# Substitutions in a minibinder against threonine dehydratase

The target is threonine dehydratase from Bacillaceae.

Target sequence: MEFSLSSFDGALPVEVTIDEENGRYMIRKSDRSGEYFNSPNELIQWVKAHFHEEDFCHPDEFRGMLDKLTDYELNGAYF

Starting binder: QEFEYRAEGVTITAVGGHIRIDLGPSLEAARRVIEYLEARRSSLSPDMRRALDALKDQYEYFRRRQ

This is the structural model for those sequences.
Amino acid sequence: MEFSLSSFDGALPVEVTIDEENGRYMIRKSDRSGEYFNSPNELIQWVKAHFHEEDFCHPDEFRGMLDKLTDYELNGAYF
Amino acid sequence: QEFEYRAEGVTITAVGGHIRIDLGPSLEAARRVIEYLEARRSSLSPDMRRALDALKDQYEYFRRRQ
Repeated sequence: MEFSLSSFDGALPVEVTIDEENGRYMIRKSDRSGEYFNSPNELIQWVKAHFHEEDFCHPDEFRGMLDKLTDYELNGAYF
Repeated sequence: QEFEYRAEGVTITAVGGHIRIDLGPSLEAARRVIEYLEARRSSLSPDMRRALDALKDQYEYFRRRQ
């Protein structure tokens, strides 16, 4: 699953990627930095600790992403 | 468990399994760093090899959006 969220910080979106098939768990930020994790749960905890609704142009998209990440955290072992 | 690598504006930091990549202000400089490390891949630790792969992935993403 992938998410792309426009932030107030820059022209490039923040991108969140959970790719179990290829073992890729990453966040690409608008300042050209990136965070790379070993598991989806580490990525999800990082998002909850470091991203805030007010950082993004569309708070509903951020909330929707958090809802899907939380569901994945609870049910991610399904298939 | 923890390392930091800095060269030509590129910063890689690792704490446990979490890697942070900062490409710095110059994609050209980042490309040179990648080439330097790739030429020495066989002598890098497993953790640094993983970091090099992350660095290349980060570089390609932002290169395409230049």

All structures and binding outcomes here are computer predictions, not measurements.

## I19V/A30T/S43Q

This variant ranks lower than the starting design, which remains the template. Binder position 19 pairs with target Y36 through backbone hydrogen bonding, which valine preserves. Positions 30 and 43, in the binder's first helix, make no lasting target contact before or after, so the contacts leave the decline unexplained.

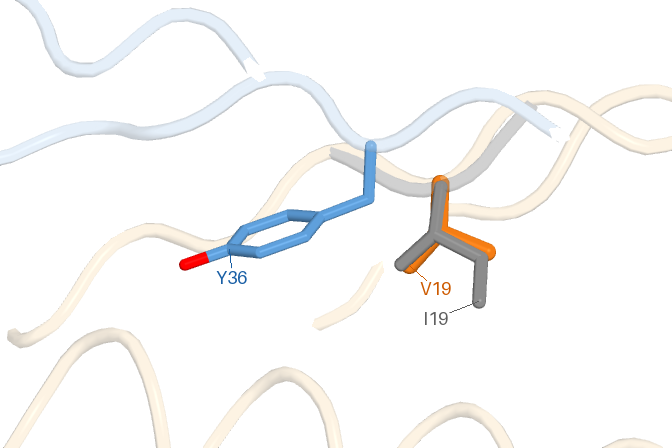
I19V beside target Y36, with the old side chain gray, the new one orange and target residues blue. Here and below, any dashes link polar atoms that lie close in one sampled model; a bond that most other predictions lack is treated as absent in the text.

## E2N/R20H/L44M

Predicted binding is improved, and this variant becomes the template. Of the three positions, only 20 engages the target. Arginine there forms a salt bridge with target E35 but lies near the like charge of target K29. Histidine packs against E35 and hydrogen-bonds to it. Relief of repulsion may explain the gain, although R20H is not tested alone.

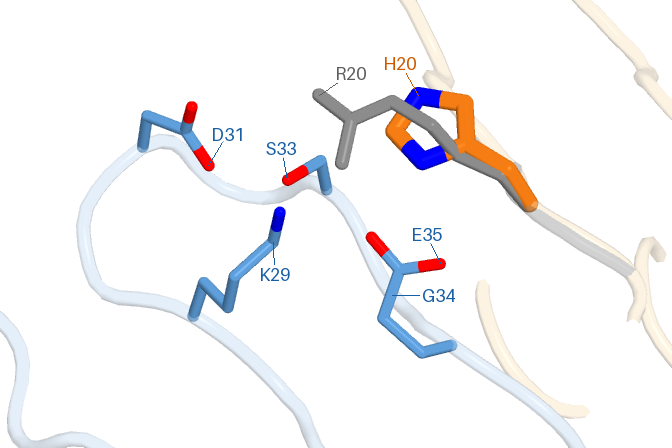
R20H near target K29, S33 and E35.

## H20L/L23G/D57Q

The variant ranks far lower, and no reliable binding pose emerges. Leucine cannot reproduce the hydrogen bond from binder H20 to target E35, and glutamine lacks the charge that pairs binder D57 with target R24 and R28. Glycine may also loosen the loop at 23. Any of these could contribute.

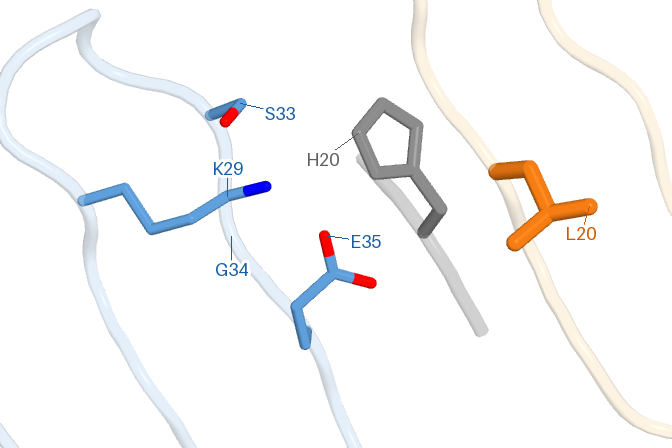
H20L laid onto the template's pose, near target K29 and E35.

## H18N/L23F/Y61F

A much weaker binder is expected from this combination. Binder N18 still rests against target F37 but loses histidine's hydrogen bond and packing with target E35. Binder F61 keeps contact with target R28 while losing target E15, and position 23 only grazes target R32 with either side chain. The lost hydrogen bonds are possible causes, but their effects cannot be separated here.

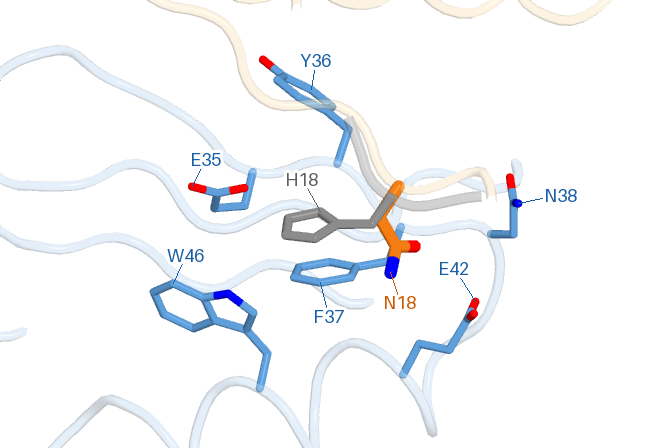
H18N among target E35, F37 and N38.

## H20F/A54R/Y61F

Together these substitutions are predicted to be very harmful. The phenylalanines preserve packing but give up hydrogen bonds to target E35 and E15. Binder R54 lacks alanine's backbone hydrogen bond to target Y36, and binder D57 also lets go of that tyrosine. New contacts with target R32 apparently fail to compensate.

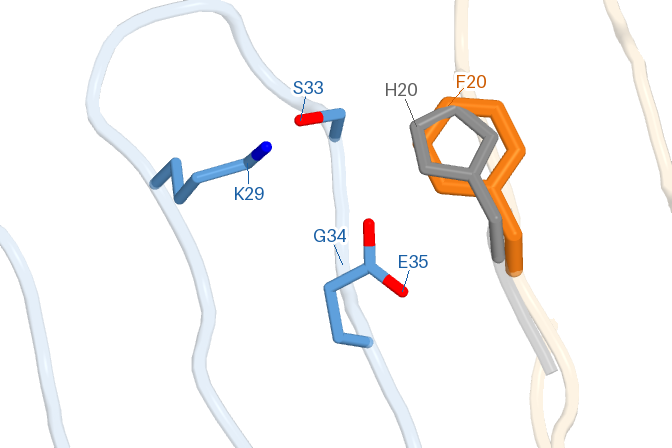
H20F beside target S33 and E35.

## Q58W

Q58W reduces predicted binding. From the binder's second helix, glutamine hydrogen-bonds to target R28 and Y36 and to the backbone of target R32 and S33. Tryptophan lies against these residues but retains only the bond to R32. Binder A54 and D57 also lose contacts with Y36, suggesting that the large ring crowds the site.

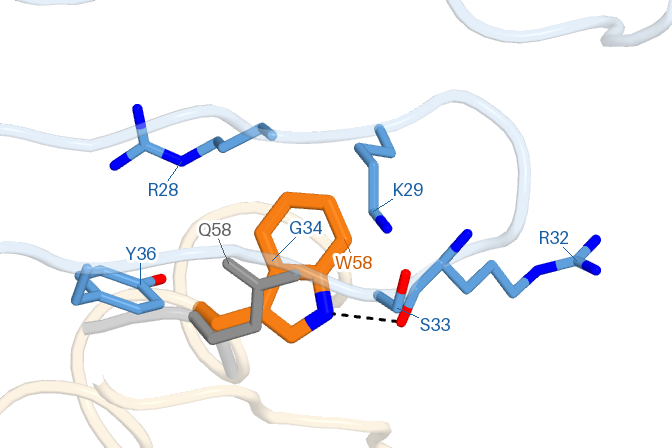
Q58W among target R28, R32, S33 and Y36.

## I19V

With I19V alone, predicted binding is essentially unchanged, and the template is kept. Backbone pairing with target Y36 survives the shorter side chain, though binder A54 loses its hydrogen bond to that residue. By inference, the first variant's decline owes more to A30T or S43Q, with the caveat that its template differs.

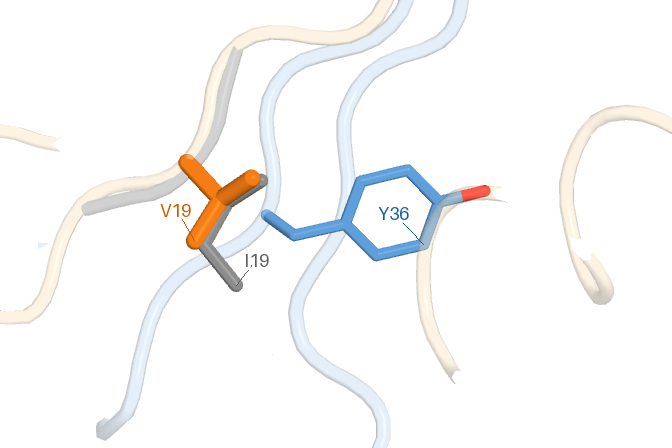
I19V next to target Y36.

## H20W/Y61I

This pair ranks far below the template and cannot be placed on the target with confidence. Tryptophan may be too bulky to replace histidine against target E35, while isoleucine removes the ring and hydroxyl with which binder Y61 meets target R28 and E15. Either change could be responsible.

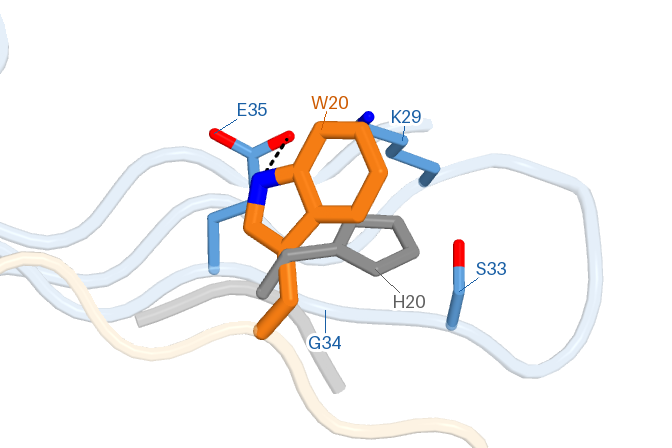
H20W with target K29, S33 and E35.

## H18N/H20R

Replacing both strand histidines is predicted to be harmful. Their hydrogen bonds to target E35 disappear, and binder R20 again brings positive charge near target K29, this time without a salt bridge. The result suggests that the histidine pair suits this glutamate.

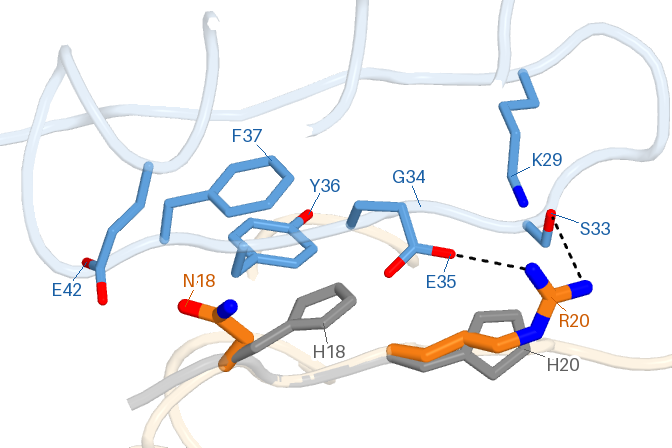
H18N and H20R around target K29, E35 and F37.

## A7V/H20R/Q58D

Predicted binding is sharply reduced. Binder R20 and D58 form salt bridges with target E35 and R28, respectively, but R20 sits near target K29 and the short aspartate loses glutamine's bonds to the target backbone. Binder A54 and D57 also lose hydrogen bonds to target Y36, while position 7 stays out of the interface. Added charge pairs seem unable to offset these disruptions.

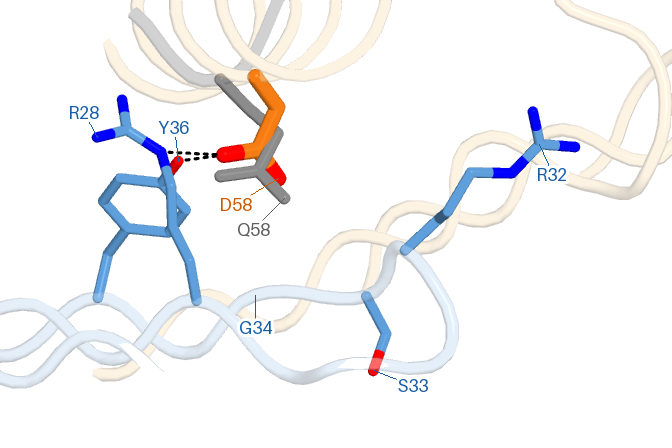
Q58D near target R28, S33 and Y36.

## Y61F

On its own, Y61F ranks higher and is carried into the template. Removing the hydroxyl ends the hydrogen bond to target E15, but the ring stays against target R28, now joined by binder F62. Aromatic packing on this arginine may outweigh the losses, which include its salt bridge with binder D57. Y61F is therefore unlikely to be the main liability in the earlier combinations.

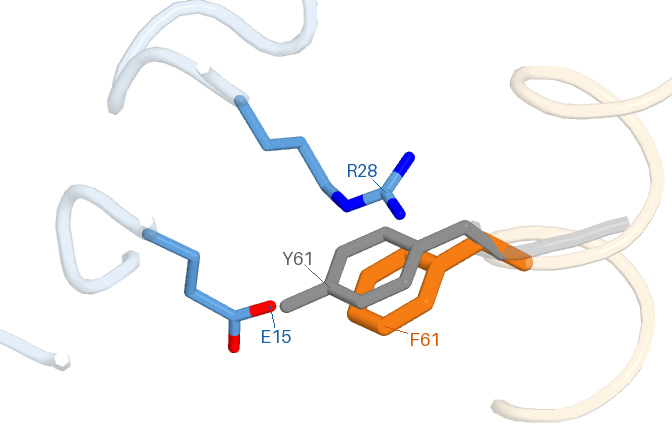
Y61F beside target E15 and R28.

## Q58L/F61Y

This variant is expected to be a stronger binder and takes over as the template. Leucine trades glutamine's side-chain hydrogen bonds for packing against target R28, S33 and G34. The restored binder Y61 touches target E15 without its former hydrogen bond, and binder L23 and L27 gain contacts with target R32. Since F61Y alone would simply undo a favorable step, leucine is the likely source of the gain, perhaps through a better nonpolar fit.

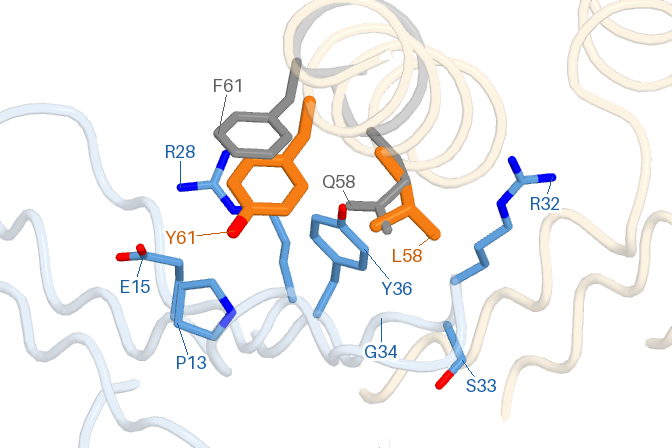
Q58L and F61Y among target E15, R28, S33 and G34.

## H18S/I19P/I21E

These substitutions greatly reduce predicted binding, leaving no dependable pose. All fall in the binder strand that pairs with the target. Proline lacks the amide hydrogen used in strand pairing, glutamate puts charge where isoleucine covers target Y36, and serine is probably too short to span target E35 and F37. Their individual costs are unknown.

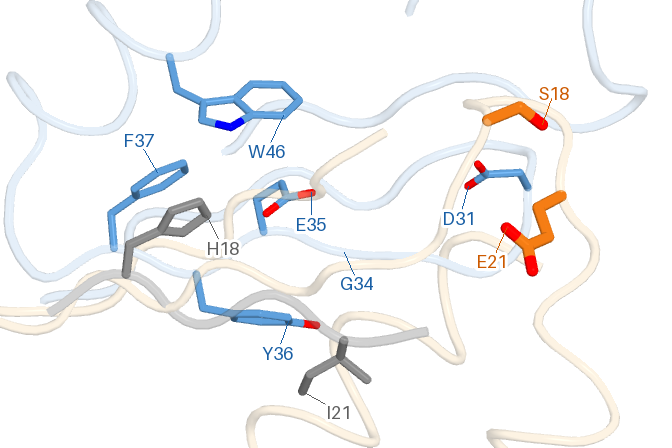
H18S and I21E laid onto the template's pose, near target E35, Y36 and F37.

## A54F/L58Q/Y61F

The combination ranks far lower. Binder Q58 regains its polar contacts at the expense of leucine's packing, and F61 packs much as tyrosine does. Binder F54 touches target Y36 without alanine's backbone hydrogen bond, and binder D57 no longer rests on that ring. Only A54F separates this variant from the earlier Y61F template, so the steep drop suggests a cost from F54 beyond the loss of leucine.

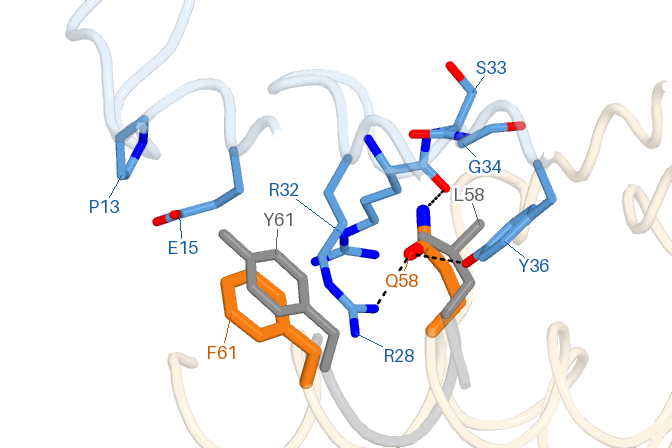
L58Q and Y61F near target E15, R28 and Y36.

## I19V/L23F/L27M

A weaker binder is predicted. Position 19 keeps its backbone pairing with target Y36, and positions 23 and 27 keep their hold on target R32, so the contacts offer no clear explanation. The earlier neutrality of I19V points tentatively to L23F or L27M.

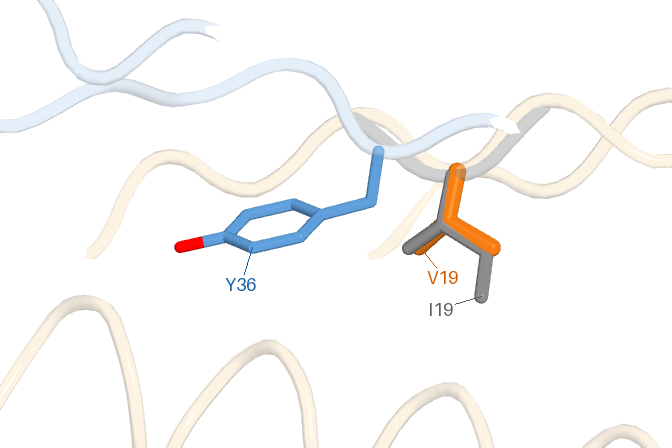
I19V alongside target Y36.

## A54E

A54E is predicted to be harmless but brings no clear gain, so the template stands. Glutamate stays against target Y36 and forms a salt bridge with target R24, as binder D57 now does too. Binder positions 54 and 58 lose their backbone hydrogen bonds to Y36, and the changes may roughly cancel.

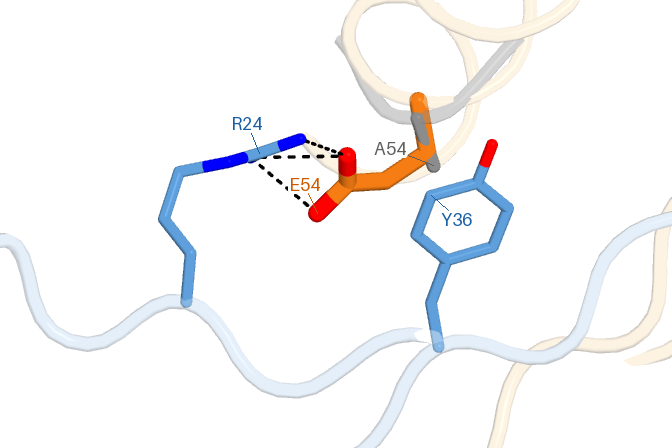
A54E with target R24 and Y36.

## E2N/R20H/L44M/Q58L and what the predictions favor

The best design comes from the Q58L/F61Y variant. It carries four net substitutions and ranks far higher than the start, with a confidently modelled interface.

Final binder: QNFEYRAEGVTITAVGGHIHIDLGPSLEAARRVIEYLEARRSSMSPDMRRALDALKDLYEYFRRRQ

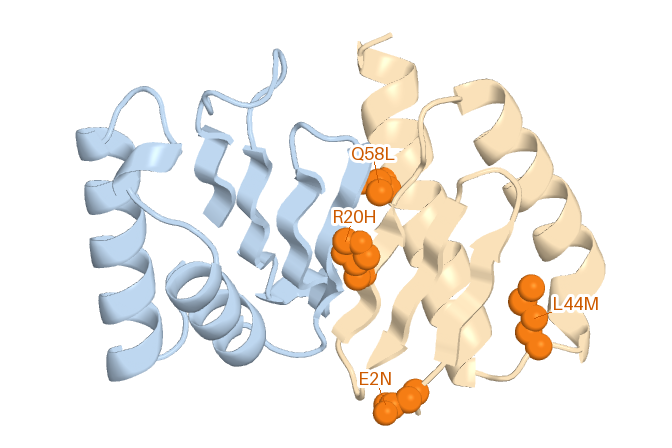
The final complex, with the target pale blue, the binder pale orange and side chains that differ from the start as orange spheres.

The predictions favor a binder strand whose positions 19 and 21 pair with the backbone of target Y36 and G34. Isoleucine or valine serves at 19, while the nonpolar I21 covers target Y36. Histidines at 18 and 20 hydrogen-bond to target E35 without placing arginine's charge beside target K29. Nearby, binder residues 23 to 25 and L27 hold target R32.

On the second helix, the predictions favor leucine at 58 over glutamine, with tryptophan poorer still. Alanine or glutamate is tolerated at 54, and the acidic D57 links target R28 and Y36. An aromatic ring at 61 meets target R28: phenylalanine is preferred alongside Q58 but is untested with L58. Binder F62 and R65 cover target L12.

Judging from combined substitutions only, the changes to avoid are proline at 19, charge at 21, replacement of either histidine, phenylalanine or arginine at 54, loss of the acid at 57 and aspartate at 58. On this surface, predicted binding appears to depend more on intact strand pairing and well-fitted side chains than on extra salt bridges.